# Minibinder variants against ribosomal protein bL21

The target is the bacterial large ribosomal subunit protein bL21.

Target sequence: MYAIVETGGKQYRATQGTVLQVEKLDGAVGSTVTLDKVLLISGEWTTKVGTPVIPKAKVTGEIVAQGRTPKIIVFKKKRRKAYRRSRGHRQSFTSVKITGISEG

Starting binder sequence: SEEARRIAMHERGIVRYAGQNKEVGALIKRLLAKYRERDRERYRILQELLTEHRSIQDDIAKAVMNSYFPLNIIANRIARLRARAEAVAQ

Predicted starting complex, target first:
């Protein structure tokens, strides 16, 4: 059984007991979060699909980490020479351990 | 806009095929119960069909995540699965 959830403009496949790295969510490590934009729930026998969101469905999880991705160096065409300035870009993320999926 | 219409049609297609796969899944479930401990060969075939049913659920999830996912692939897989399940029921 899994759900497709939307948070931070991105979609993620959530399965109970797994850890998702999602766009930053507010909250301390150890706190509970609820993801209420559930687009699909796939069960053993059936699939529930939202239009676009399944009413009253939610996915619960526990925040297990708050962090930032490694620096990403972005090169522009005119800056391929050895002395070109690198531009660091680090995205904040939240790691969430999925604790439950509710169909509503 | 044309993009919004395309997405709306894609979403309606997802709902339609999720419903069709649910109907085929219900048939497979009923047949599994019917042949459990009564017909080992039909039961084995039905377990294979259940695996395909779950695989089609995964394609539906891909279509939810990608509005360009080709829904005709899902439709064709459902049609073939239904035919296989109905053949087992005879």

All complexes described here are computed models, and the binding outcomes drawn from them are predictions rather than measurements.

## Mutant 1: E11H

E11H, in binder helix 1, is predicted to improve binding greatly over the starting design. Both glutamate and histidine only graze target P52. Elsewhere, binder V15 comes to rest on target V49 and binder H53 on target W45, while binder Q57 loses its hydrogen bond to target T47. Removing the negative charge may let the helices settle more favorably, but the local contact does not explain so large a gain. This mutant becomes the reference, the design on which further mutations are made and judged.

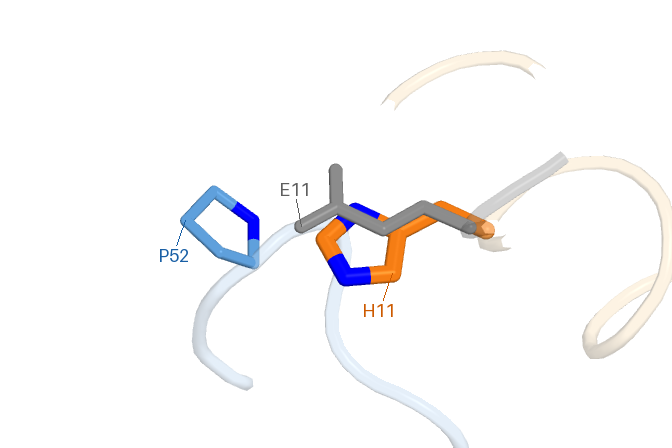
E11H beside target P52, with the old side chain in gray, the new one in orange and the target in blue. These views use one predicted model apiece and draw its polar contacts as dashes; the text goes by what most predictions agree on, which may be fewer bonds.

## Mutant 2: V15E

With V15E in helix 1, predicted binding is reduced. Valine makes a hydrophobic contact with target V49, whereas glutamate lies against target T51 instead. Losing the match between two nonpolar side chains is the likely cost. Binder Q57 regains its hydrogen bond to target T47, but V15 is retained.

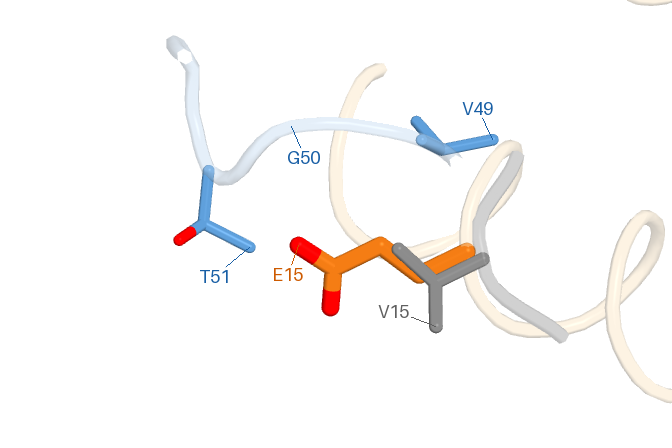
V15E with target V49, G50 and T51.

## Mutant 3: D58R

The helix 2 mutant D58R is far inferior by the score. Aspartate forms a hydrogen bond with target Y2 and a salt bridge with target R13. Arginine only brushes these residues, and binder A61 loses contact with target I4. Placing a positive charge beside target R13 probably compounds the loss of both polar interactions. The reference keeps D58.

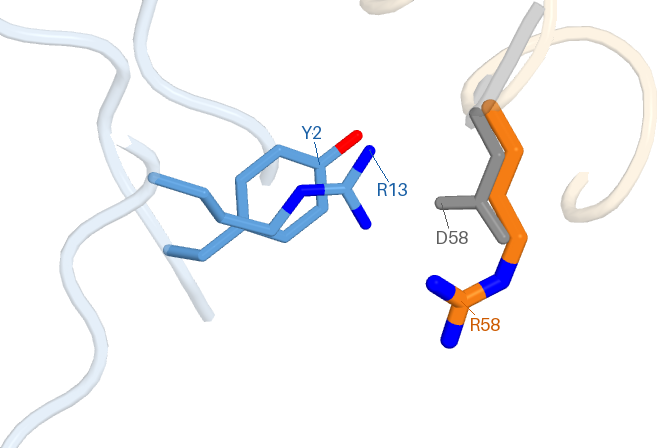
D58R with target Y2 and R13.

## Mutant 4: L32Y

L32Y, in helix 1, leaves predicted binding essentially unchanged. Leucine sits at the fringe of target W45, and tyrosine finds no consistent partner, suggesting that this position contributes little here. Binder V15 also loses its packing against target V49, while binder Q57 bonds to target T47. The mutation is not carried forward.

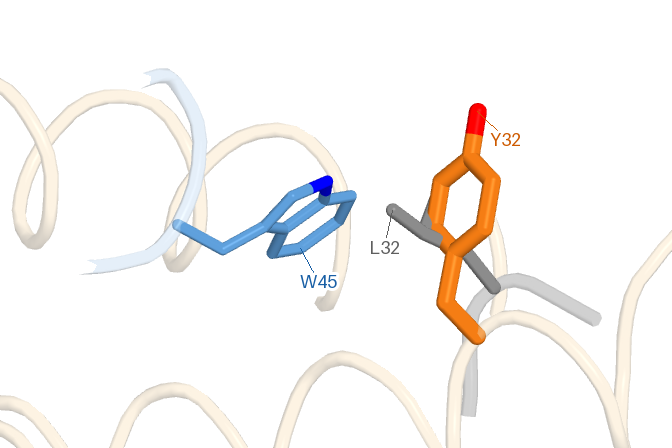
L32Y near target W45.

## Mutant 5: V64A

V64A, in helix 2, is predicted to impair binding. Valine rests against L39 and L40 on a target strand, but alanine scarcely reaches the second of these. This hydrophobic patch appears to need more than a single methyl group to cover it, and V64 stays.

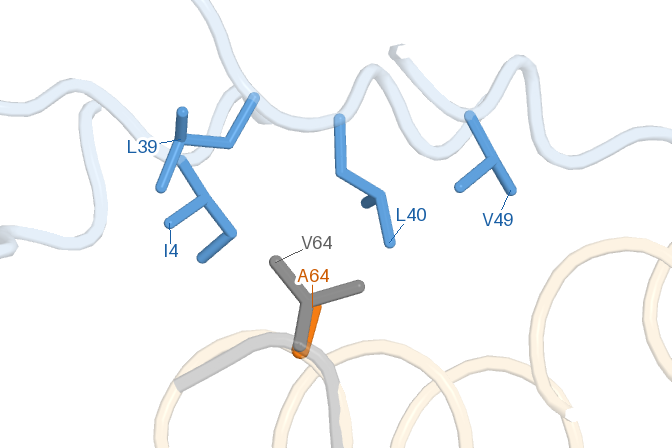
V64A with target I4, L39, L40 and V49.

## Mutant 6: A18L

The A18L mutant, altered in helix 1, is predicted to bind much worse. Alanine lies just within reach of target T47 and V49. With leucine the binder cannot be placed reliably on the target, so there are no new contacts to interpret. One possibility is that the larger side chain obstructs the helix's close approach. The reference retains A18.

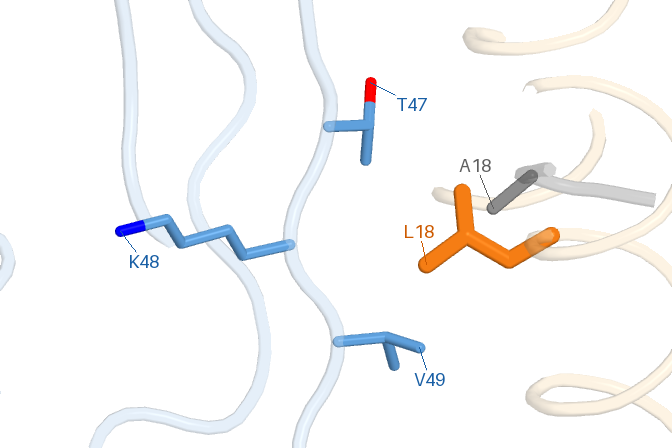
A18L with target T47, K48 and V49.

## Mutant 7: D58E

Predicted binding is reduced by D58E in helix 2. Glutamate preserves the salt bridge to target R13 but loses the hydrogen bond to target Y2, and binder A61 comes away from target I4 and L40. Negative charge alone therefore seems insufficient, and the extra methylene may disturb the neighboring fit. The mutation is set aside.

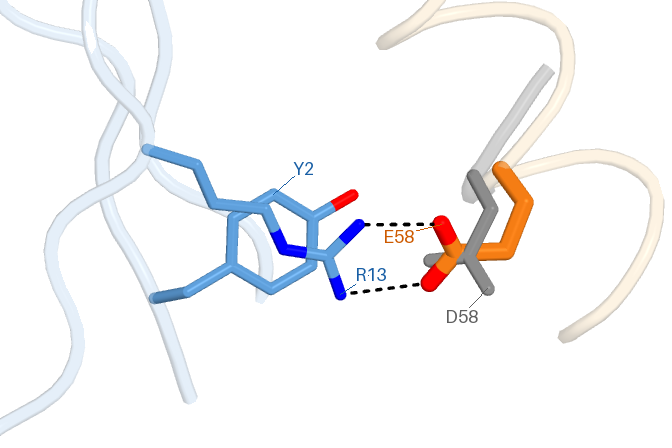
D58E beside target Y2 and R13.

## Mutant 8: S67P

S67P, in a binder loop, is inferior by the score. Neither residue has a lasting contact with the target, and the only change is the return of the bond between binder Q57 and target T47, so the contacts do not explain the result. Proline may restrict the loop's backbone unfavorably. S67 is kept.

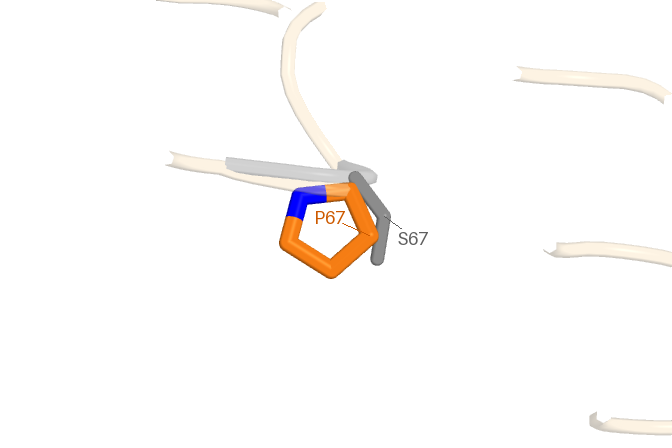
S67P, with no target residue close enough to be drawn.

## Mutant 9: K29E

K29E, in helix 1, is predicted to impair binding severely. Both side chains lie against target W45, and binder Q57 again bonds to target T47, so no lost contact accounts for the drop. Reversing the charge could be unfavorable near the target's W45 ring and acidic E44, although any such effect may depend on the surrounding binder residues. The reference is unchanged.

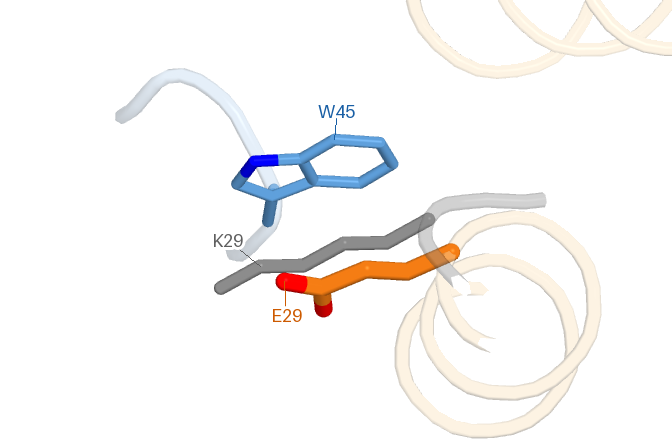
K29E against target W45.

## Mutant 10: H53M

With H53M in helix 2, predicted binding is improved. Methionine keeps the contact that histidine makes with target W45, and neighboring binder R54 gains a hydrogen bond to the backbone of target E44. A flexible, nonpolar side chain may fit the indole ring more comfortably and help seat the helix against this target loop. E11H/H53M becomes the reference.

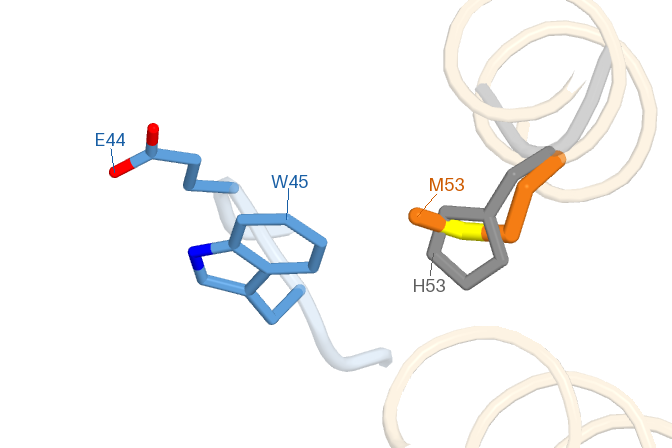
H53M with target E44 and W45.

## Mutant 11: R54K

The helix 2 mutant R54K is predicted to bind worse. Arginine engages target E44 through packing, a salt bridge and a hydrogen bond to its backbone. Lysine keeps only the packing despite carrying the same charge. The branched guanidinium group is probably better able to reach side chain and backbone together, and R54 remains.

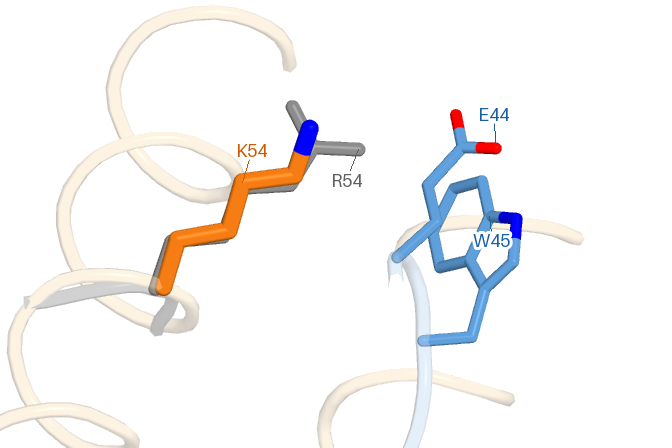
R54K beside target E44 and W45.

## Mutant 12: D58L

D58L, in helix 2, sharply reduces predicted binding. Leucine leans on target Y2 but can form neither aspartate's hydrogen bond to that residue nor its salt bridge to target R13. Nonpolar contact appears to be a poor substitute for this polar pair, and the mutation is dropped.

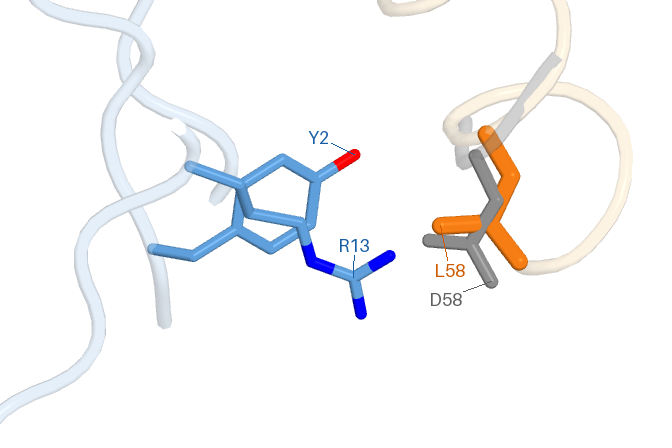
D58L with target Y2 and R13.

## Mutant 13: K22N

K22N, in helix 1, is superior by the score. Asparagine preserves lysine's contact with target T46 and adds a hydrogen bond to the backbone of target T47. Its short amide side chain seems well matched to the distance from that strand, which plausibly explains the gain. The reference is now E11H/K22N/H53M.

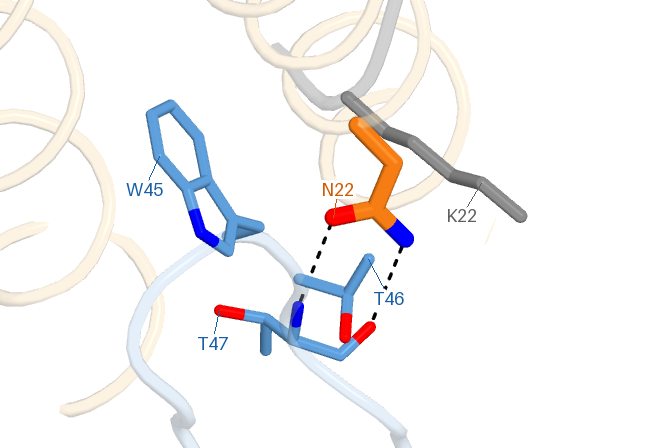
K22N with target W45, T46 and T47.

## Mutant 14: D58I

D58I, in helix 2, is predicted to impair binding. Isoleucine makes only glancing contact with target Y2, both of aspartate's polar interactions disappear, and binder A61 separates from target I4. The missing hydrogen bond to target Y2 is common to all the replacements at this position and probably contributes to each decline. D58 is retained.

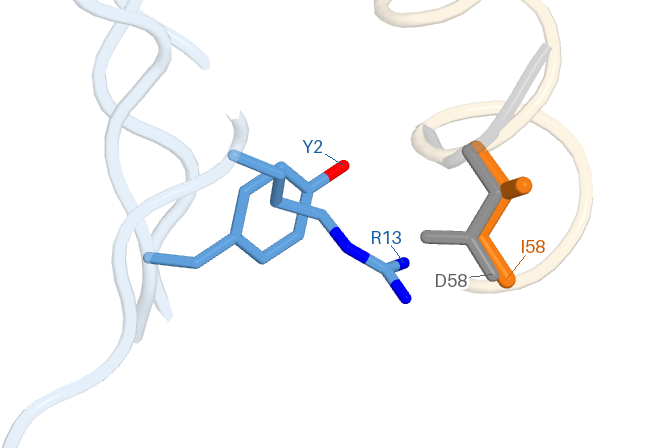
D58I near target Y2 and R13.

## Mutant 15: L50A

Predicted binding is about the same with L50A in helix 2. Alanine still contacts target W45, and binder I28 joins the packing around that residue, perhaps compensating for the smaller side chain. The reference keeps L50.

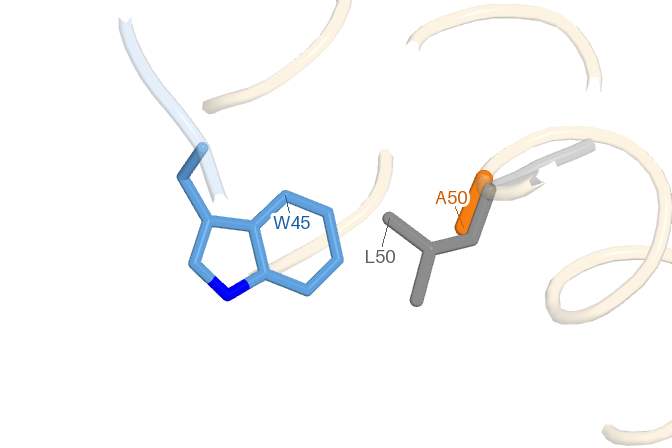
L50A beside target W45.

## Mutant 16: K29E

K29E, now made on E11H/K22N/H53M, leaves predicted binding essentially unchanged. As in mutant 9, lysine and glutamate both rest on target W45, yet the large penalty is absent. The added H53M and K22N may secure this region enough to tolerate the charge reversal, but their effects are not separated, and the contact itself offers no explanation. The mutation is not adopted.

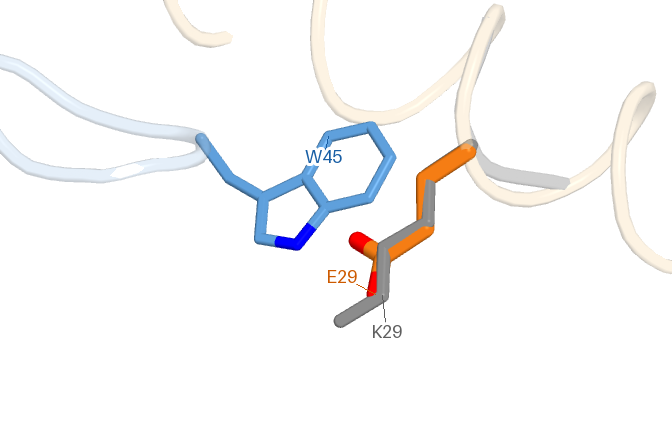
K29E with target W45.

## E11H/K22N/H53M

The best design overall is E11H/K22N/H53M. It is predicted to bind far better than the starting design, and its interface is modeled with confidence. In this complex, binder H11 rests against target T51 and forms a hydrogen bond to the backbone of target G50, contacts not seen in mutant 1.

Final binder sequence: SEEARRIAMHHRGIVRYAGQNNEVGALIKRLLAKYRERDRERYRILQELLTEMRSIQDDIAKAVMNSYFPLNIIANRIARLRARAEAVAQ

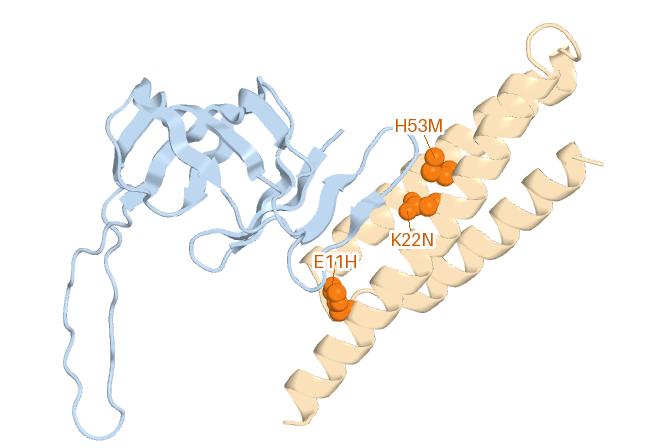
The whole final complex, with the target in pale blue, the binder in pale orange and the side chains of E11H/K22N/H53M as orange spheres.

## What bL21 wants from a binder

The predictions favor nonpolar side chains over the target's strands: binder I14 and V15 on target V49, binder A61 on target Y2, I4 and L40, binder V64 on target L39 and L40, and binder M65 on target I4 and Q11. Of these binder positions, only 15 and 64 are tested directly. Target W45 is surrounded by binder K29, L32, L50 and M53, with methionine preferred over histidine at 53 and some latitude at 32 and 50.

The favored polar residues appear to depend on shape as well as charge. They are binder D58 for target Y2 and R13, binder R54 for target E44, and binder H11 and N22 for the target backbone at G50 and T47, respectively. The bond from binder Q57 to target T47 is a poor guide, since it returns in several inferior mutants.

The predictions argue against replacing binder D58 or R54, even conservatively, and against glutamate at 11 or 15, leucine at 18, alanine at 64 and proline at 67. Lysine is the safer choice at binder position 29, where the predicted cost of glutamate depends on the rest of the design.